# Redesigning a nanobody against a DUF1415 protein

The target is a DUF1415 domain-containing protein from Pseudomonadota.

Target sequence: MPAVNPENCLNATRQWVERFVVAHNVCPFAGREVERDSIEYRVLDGNDLEGALLELIETCRHLDETPTVETALLVFSSGLNDFDDYLDVLALAEALLVEQDYEGVYQLASFHPDYVFDGSDENDPANFTNRSPWPIWHVLREEGLERALAHYSNPEQIPERNIQRMHELGSEQLVQQLAALREQS

Starting nanobody, numbered sequentially rather than by an antibody scheme: EVQLQASGGGLVQAGGSLRLSCAASGRTSGIRLMAWFRQAPGKEREFVTAIPVSRDLTSYTDSVKGRFTISRDNAKNTVYLEMNSLKPEDTAVYYCATYVEEKPGFPGLPTGKFYWGQGTQVTVSS

Co-folded model of the target and the binder:
């Protein structure tokens, strides 16, 4: 697969966060971080896994030094198109975080164009809560996530609301929205 | 909810070989990667090797490359570590670990978590 222009890929991802994630309230914490401009975006090359893993560690070091950046989205402009391959590489990235003594400090959340929740049908509209225009490693501050959850009442209800919302939109519309974001890149 | 049972450790002379195994039980459907770490006396825990369950993409720490080989039996949820040309520096407690995918309820939650087994002692005498 040919590489997409990295800057266009980043712009499409910012739009996905604002127009999909925040707009549909899929993650109720995302709007605050967009408003605070505390989300850092970086581009990775999925065909250079060693380079991507090194960049992950550099990102963690940057987060160590920069408290005003709450979280980072590492967006793969090329490679990792197969969802199972993406998950395997993500698991290796998590093992690297443990090796670097970041266990308990940073973790990864997954986003992928072909995301399927464990045990779910691939055609289930609910999968779109985690379907991004390009594969993403979302670098989370564990302490930051704990703070966000502690201040949110009934976070256990978010999944049901998201499932209902995605089903109301339906797979056909969701596919079209995601495709439109990719075409802007 | 995932339990890991490591075995196969023991005492061996330098240059010898050992085979460790780690069997996973319980909630195994979300396992994405199995790994070995080790901790020598007075040292911090060290990554040794890892293997994803669906892709033949292995990783090894430099000090064991060419001597250690990880393999898996997905039907048994078991990973093996073949350790050859053992050196006294390989003496450590070897821990099996697994990365298990968790089902996030919404975006921005961690994708999974590491679970750790009990260690098995490997002692290499000179």
């Amino acid at each position: 697969m040919p590489a997409v222009n990295p800057e266009n890929c980043l712009n499409a991802t910012r739009q996905w966060v604002e127009r999909f994630v925040v707009a549909h309230n899929v993650c109720p914490f995302a709007g605050r971080e967009v408003e605070r401009d505390s989300i850092e975006y970086r581009v990775l090359d999925g065909n250079d896994l060693e380079g991507a893993l090194l960049e992950l560690i550099e990102t963690c070091r940057h987060l160590d030094e920069t408290p005003t950046v709450e979280t980072a989205l590492l967006v793969f402009s090329s490679g990792l198109n197969d969802f199972d391959d993406y998950l395997d590489v993500l698991a290796l990235a998590e093992a690297l975080l443990v090796e670097q003594d970041y266990e308990g400090v940073y973790q990864l959340a997954s986003f992928h164009p072909d995301y399927v929740f464990d045990g779910s049908d691939e055609n289930d509209p609910a999968n779109f809560t985690n379907r991004s225009p390009w594969p993403i490693w979302h670098v989370l501050r564990e302490e930051g996530l704990e703070r966000a959850l502690a201040h949110y009442s009934n976070p256990e209800q978010i999944p049901e609301r998201n499932i209902q919302r995605m089903h109301e939109l339906g797979s056909e519309q969701l596919v079209q929205q995601l495709a439109a974001l990719r075409e802007q890149s | 909810e995932v339990q890991l049972q490591a075995s196969g450790g023991g005492l061996v002379q330098a240059g010898g070989s050992l085979r460790l195994s780690c069997a996973a039980s319980g909630r195994t459907s979300g396992i994405r990667l199995m790994a070995w770490f080790r901790q020598a006396p007075g040292k911090e825990r060290e990554f040794v090797t890892a293997i994803p369950v669906s892709r033949d993409l292995t990783s090894y720490t430099d000090s064991v490359k060419g001597r250690f080989t990880i393999s898996r039996d997905n039907a048994k949820n078991t990973v093996y570590l073949e350790m050859n040309s053992l050196k006294p520096e390989d003496t450590a407690v070897y821990y099996c670990a697994t990365y298990v995918e968790e089902k996030p309820g919404f975006p921005g939650l961690p994708t999974g978590k590491f679970y750790w087994g009990q260690g098995t002692q490997v002692t290499v005498s000179s």

All the structures and binding outcomes here were computed, and none was measured.

## Methionine in place of Arg55, arginine in place of Tyr99

The first variant changed two residues of the starting nanobody, which served as the baseline. Arg55, in CDR2, formed a salt bridge with the target's Asp85 and lay against Asp88. Tyr99, in CDR3, rested on the target's Leu90, Ala91 and Glu94.

The variant came out behind in the prediction. Met55 turned to the target's Leu49 and Val89, giving up the salt bridge, while Arg99 paired with Glu94 but lost Leu90. Either trade could have been the costly one.

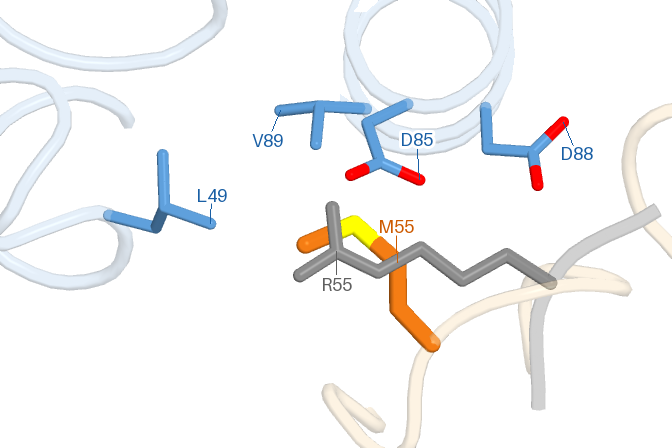
Methionine in place of Arg55 near target Leu49, Asp85, Asp88 and Val89, with the old side chain gray, the new one orange and target residues blue. Dashes in these pictures mark polar contacts in a single prediction; the text follows the consensus of the predictions, so the two can differ.

## Leucine in place of Lys103

Lys103, in the binder's CDR3, lay against the target's Asp118 and hydrogen-bonded to its backbone.

Leucine was predicted to stabilize the complex and joined the baseline. It only grazed Asp118, so the contacts do not explain the gain, though the lysine's hydrogen bond was apparently dispensable.

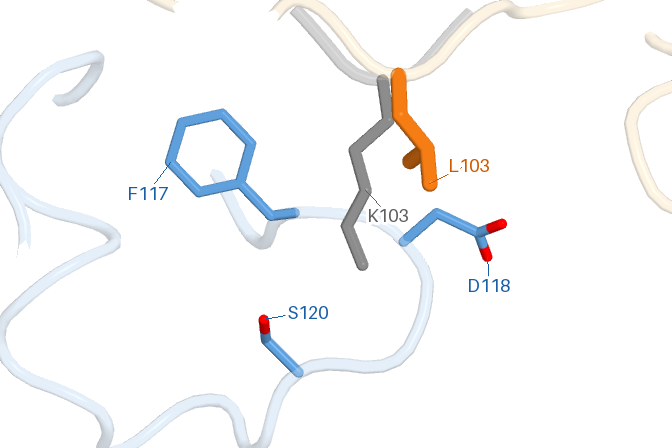
Leucine in place of Lys103, with target Phe117, Asp118 and Ser120.

## Glycine in place of Arg55, arginine in place of Thr111

This variant removed the binder side chain that paired with target Asp85 and also replaced Thr111 in CDR3. The threonine touched the target's Leu90 and hydrogen-bonded to a strand, at the backbone of Leu108 and at both the backbone and side chain of Ser110.

Together the replacements were predicted to destabilize the complex. Gly55 made a backbone hydrogen bond to target Asp88 but could form no salt bridge. Arg111 reached the target's Tyr115 and Val116, abandoning the bonds to the strand. Both losses plausibly mattered.

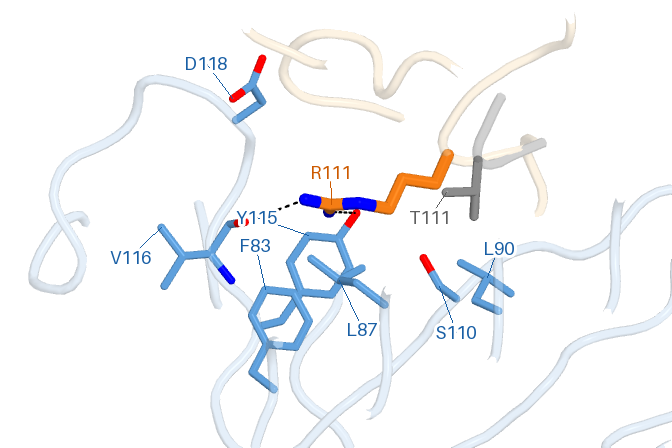
Arginine in place of Thr111 among target Leu87, Leu90, Ser110, Tyr115 and Val116.

## Lysine in place of Tyr99, isoleucine in place of Phe114

These two CDR3 rings covered neighboring stretches of a target helix: Tyr99 sat over Leu90, Ala91 and Glu94, and Phe114 over Glu94, Ala95 and Val98.

The variant came out far behind in the prediction, and the nanobody could not be placed on the target with confidence. There were no reliable new contacts to read, but losing both flat rings may have left too little to hold the helix.

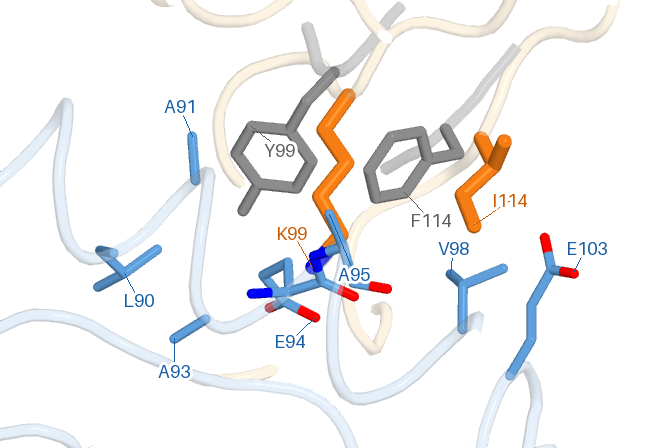
Lysine in place of Tyr99 and isoleucine in place of Phe114, laid onto the earlier design's pose beside target Leu90, Ala91, Glu94, Ala95 and Val98.

## Arginine in place of Thr111

Here the binder's Thr111, with its hydrogen bonds to target Leu108 and Ser110, was replaced alone.

The predicted destabilization was large. Arginine again bonded to the target's Tyr115 and Val116 instead of the strand. The binder's Tyr99 also lost target Leu90, and its Pro110 lost target Leu145. A long side chain probably cannot fit where threonine holds the loop close. Why the version with Gly55 suffered less is unclear.

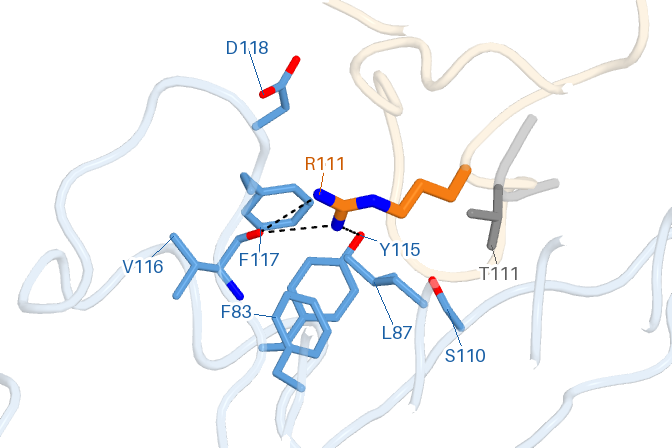
Arginine in place of Thr111, with target Leu87, Ser110, Tyr115 and Val116.

## Proline in place of Gly105

Gly105, in the binder's CDR3, just brushed the target's Pro159.

The prediction came out about level, and glycine stayed. Proline settled against Pro159, and the binder's Pro107 picked up target Cys27. The loop seemed to tolerate a more rigid residue without profiting from the added contact.

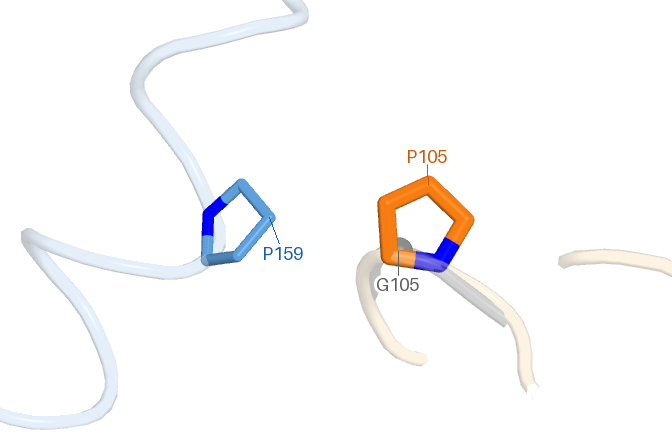
Proline in place of Gly105 beside target Pro159.

## Aspartate in place of Phe114

This replacement put a small acid where the binder's ring had covered target Glu94, Ala95 and Val98.

It was predicted to destabilize the complex severely, and no trustworthy binding position emerged. As with isoleucine, the broad aromatic surface was gone. Aspartate would also bring a negative charge toward the target's Glu94, probably compounding the loss.

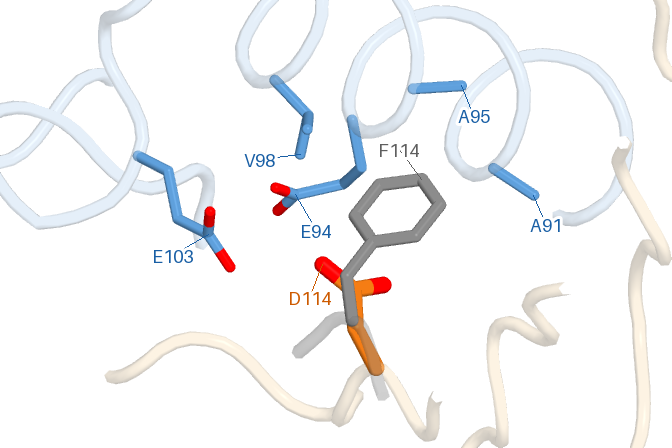
Aspartate in place of Phe114, with target Ala91, Glu94, Ala95, Val98 and Glu103.

## Lysines in place of Val53 and Ser54

In the binder's CDR2, Val53 had no lasting contact with the target, while Ser54 hydrogen-bonded to target Asp88.

The pair came out ahead in the prediction, and both lysines entered the baseline. Lys54 formed a salt bridge with the target's Asp84 and bonded to Asp88 through its backbone, while Lys53 only skimmed Asp88. Positive charge likely suits the acidic cluster of Asp84, Asp85 and Asp88, although neither lysine was tested alone.

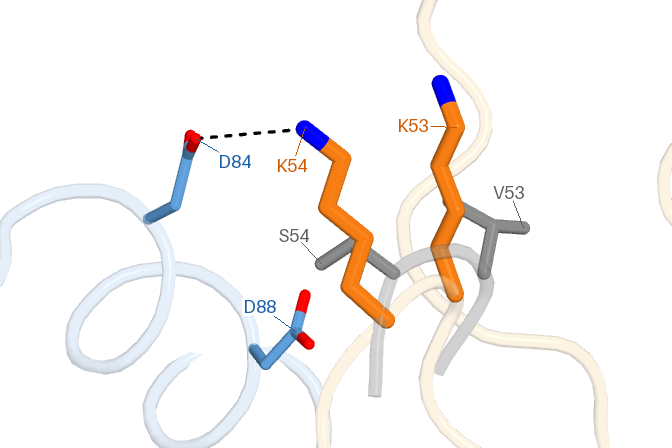
Lysines in place of Val53 and Ser54 near target Asp84 and Asp88.

## Proline in place of Gly105, arginine in place of Thr111

Two earlier replacements were combined on the new baseline, where the binder's Gly105 lightly touched target Phe117 and Pro159, and Thr111 still bonded to target Leu108 and Ser110.

This variant fell far behind in the prediction. Pro105 made little contact, and Arg111 again exchanged the strand bonds for target Tyr115 and Val116. Given how each had fared alone, arginine was the likely cause.

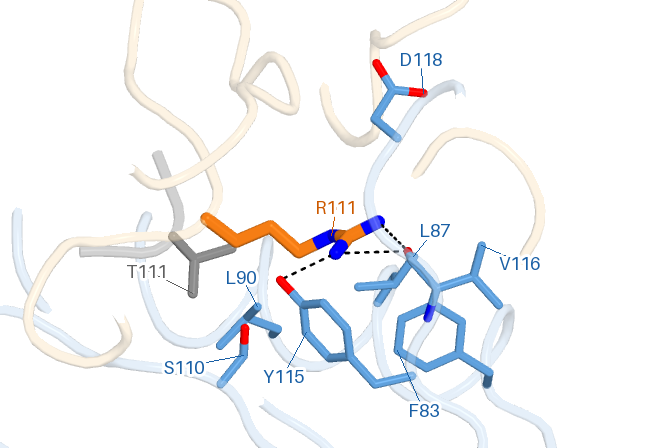
Arginine in place of Thr111 near target Phe83, Leu87, Leu90, Tyr115 and Val116.

## Asparagine in place of Phe106

The binder's Phe106, in CDR3, leaned on the target's Ile158 and Pro159.

Asparagine was predicted to destabilize the complex. It kept Pro159 but lost Ile158, suggesting that a short polar side chain covers this hydrophobic patch poorly.

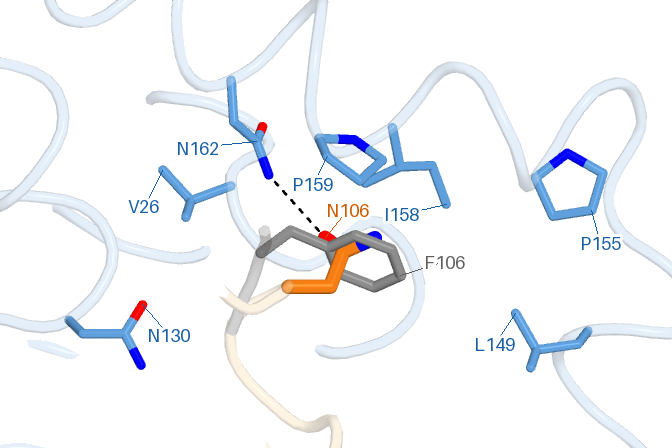
Asparagine in place of Phe106, with target Leu149, Pro155, Ile158 and Pro159.

## Isoleucine in place of Leu109, lysine in place of Pro110

Both of these CDR3 residues touched the target's Leu145, and Pro110 also sat against Gln107 and Leu140.

The prediction put the variant behind the baseline. Ile109 made only glancing contacts, and Lys110 held on to target Gln107, adding a backbone hydrogen bond. Neither reached Leu145. Lost hydrophobic contact or a loop loosened without its proline could explain the result.

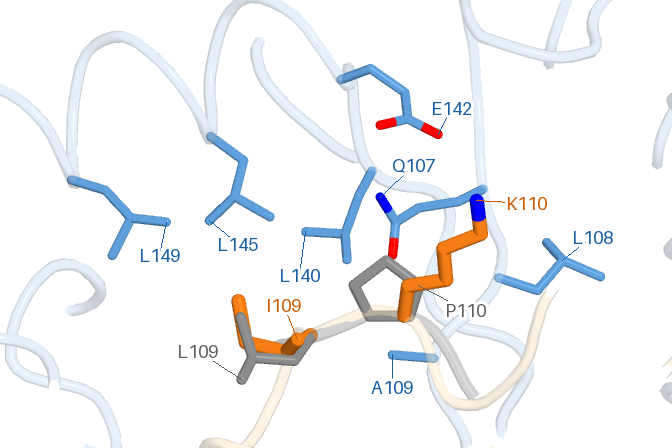
Isoleucine in place of Leu109 and lysine in place of Pro110, with target Gln107, Leu140 and Leu145.

## Isoleucine in place of Leu57

Leu57, in the binder's CDR2, rested against the target's Leu92.

Predicted stability was essentially unchanged, so leucine remained. Isoleucine hardly reached Leu92, which suggests that a close fit here contributed little.

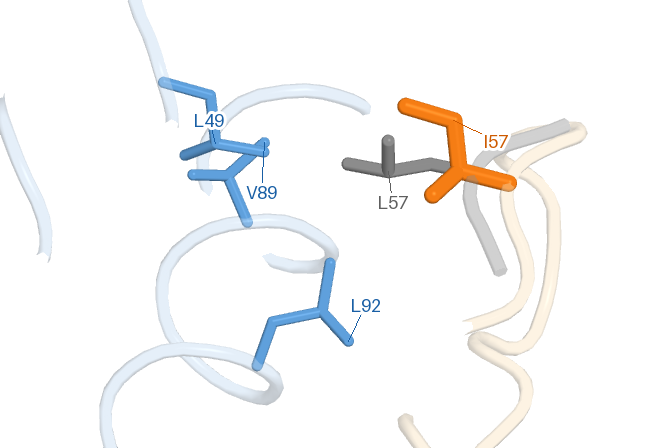
Isoleucine in place of Leu57 near target Leu49, Val89 and Leu92.

## Aspartate in place of Ser29, threonine in place of Pro104

The binder's Ser29, in CDR1, made no consistent contact with the target. Pro104, in CDR3, lightly touched target Tyr115 and Phe117.

These replacements were predicted to stabilize the complex, and both were carried into the baseline. Neither new residue made more contact than the old one, but the binder's neighboring Leu103 gained a backbone-to-backbone hydrogen bond with target Asp118. Removing proline may have let the loop adjust, though a contribution from Asp29 cannot be excluded.

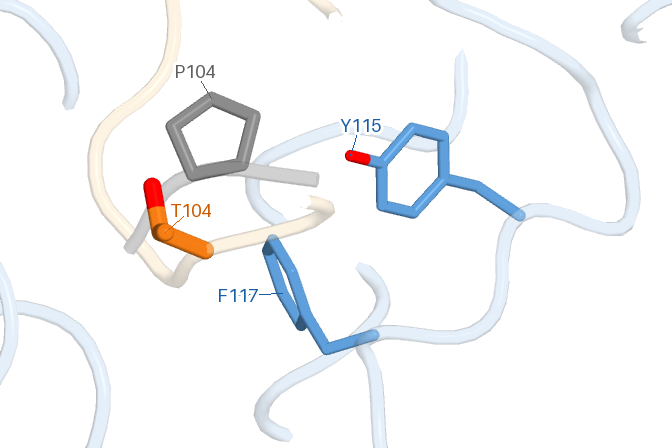
Threonine in place of Pro104 beside target Tyr115 and Phe117.

## Arginine in place of Tyr99, tyrosine in place of Leu103

By now the binder's Leu103 nestled among target Phe83, Leu87, Tyr115, Phe117 and Asp118. Tyr99 covered target Leu90 and Ala91 and hydrogen-bonded to Glu94.

In the prediction, the variant came out far behind. Arg99 again gained a salt bridge with Glu94 while losing Leu90. Tyr103 retained only Phe117 and lost the backbone bonding to Asp118, perhaps because it was too bulky for leucine's niche. The blame cannot be divided between them.

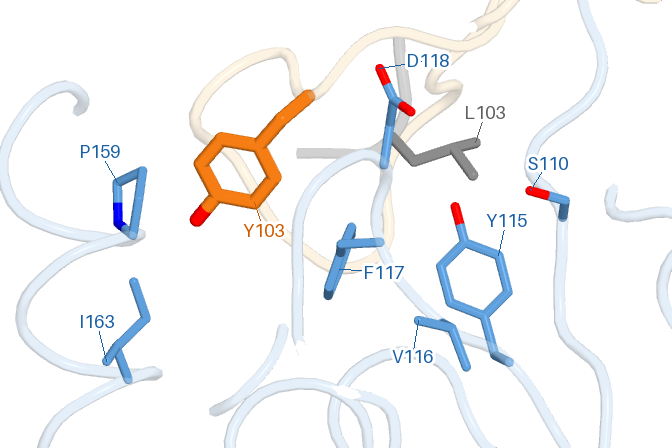
Tyrosine in place of Leu103, with target Tyr115, Val116, Phe117 and Asp118.

## Aspartate in place of Gly112

Gly112, next to Thr111 in the binder's CDR3, had only a faint contact with target Gln107.

Aspartate was predicted to destabilize the complex greatly. It found no stable partner, and contacts shifted elsewhere: the binder's Arg32 lost target Asp88 and Ala91, and its Tyr99 lost target Leu90. Glycine may allow a backbone shape or a close approach that aspartate cannot.

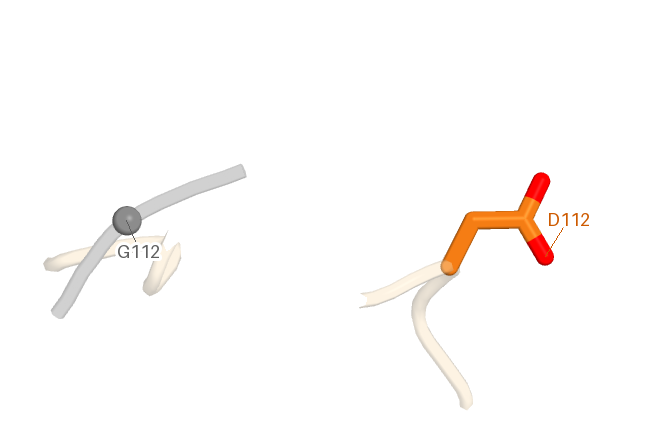
Aspartate in place of Gly112, with the old binder laid onto the new pose and no target residue near enough to draw.

## Valine in place of Leu57, glutamate in place of Phe106

In this baseline, the binder's Leu57 touched target Leu49 and Leu92, and Phe106 spread across target Phe29, Leu149, Ile158 and Pro159.

The pair came out behind in the prediction. Val57 lost regular contact with the target, and Glu106 merely grazed Phe117 and Pro159. A charge is a poor match for the hydrophobic patch, in keeping with the asparagine result, but the shorter valine may also have contributed.

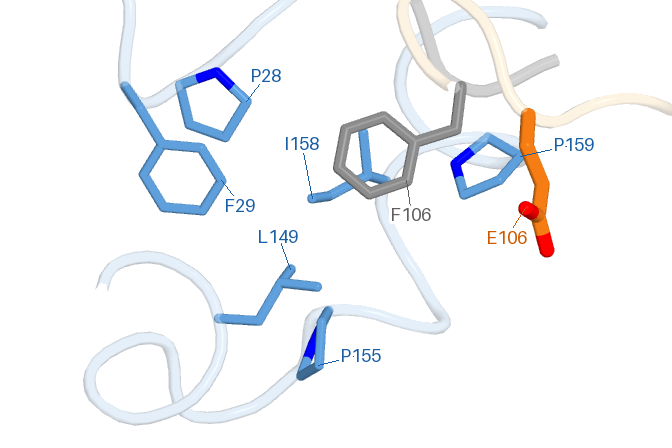
Glutamate in place of Phe106, with target Phe29, Leu149, Ile158 and Pro159.

## Lysine in place of Tyr99

This time the binder's Tyr99 was replaced alone, removing the ring that lay over target Leu90 and Ala91 and the hydroxyl that could bond to Glu94.

Lysine left the variant far behind in the prediction. It touched Ala91 and Glu94 but formed no salt bridge, and it lost both Leu90 and the hydrogen bond. Together with the arginine variants, this suggests that the site values a ring's coverage over a complementary charge.

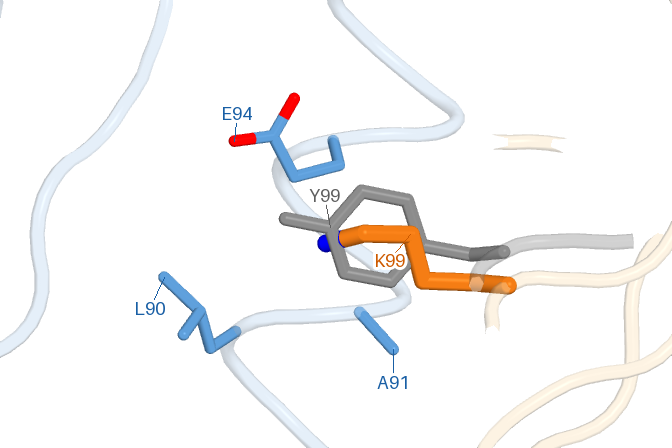
Lysine in place of Tyr99 beside target Leu90, Ala91 and Glu94.

## Valine in place of Phe106

This replacement kept a hydrophobic side chain where the binder's ring had met target Phe29, Leu149, Ile158 and Pro159.

Valine was predicted to destabilize the complex. It held Ile158 and Pro159 but fell short of Phe29 and Leu149, so the patch appears to need size as well as hydrophobicity.

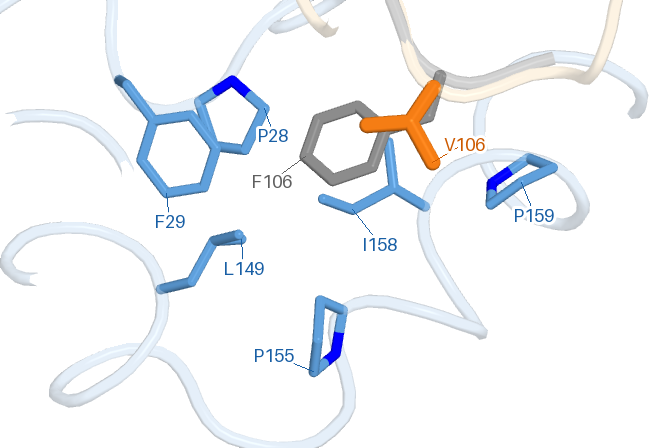
Valine in place of Phe106, with target Phe29, Leu149, Ile158 and Pro159.

## What this target wants from a binder

The best design carried aspartate in place of Ser29, lysines in place of Val53 and Ser54, leucine in place of Lys103 and threonine in place of Pro104. It came out far ahead of the starting nanobody in the prediction, with a confidently modelled interface.

Final sequence: EVQLQASGGGLVQAGGSLRLSCAASGRTDGIRLMAWFRQAPGKEREFVTAIPKKRDLTSYTDSVKGRFTISRDNAKNTVYLEMNSLKPEDTAVYYCATYVEELTGFPGLPTGKFYWGQGTQVTVSS

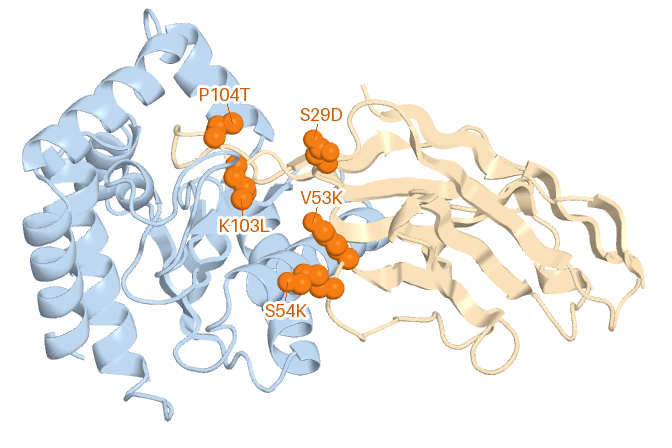
The final complex, with the target pale blue, the binder pale orange and the side chains that differ from the start as orange spheres.

The predictions favor a CDR3 that covers the target's hydrophobic surfaces. Binder Tyr99 and Phe114 supply rings for the target helix from Leu90 to Val98, and binder Phe106 spans target Phe29, Leu149, Ile158 and Pro159. Leucine suits binder position 103, beside target Tyr115 and Phe117, while binder Leu109 and Pro110 cover target Leu145. Compact Thr111 bonds the loop to the target strand at Leu108 and Ser110, and the binder's next position favors glycine over aspartate.

Positive charge is favored opposite the target's Asp84, Asp85 and Asp88, where binder Arg32, Lys54 and Arg55 form salt bridges. Binder positions 57 and 105 tolerated isoleucine and proline, respectively, without a predicted gain.

The predictions argue against trading the binder's aromatic rings for smaller or charged side chains, even with target Glu94 nearby, and against putting a long arginine where Thr111 meets the strand.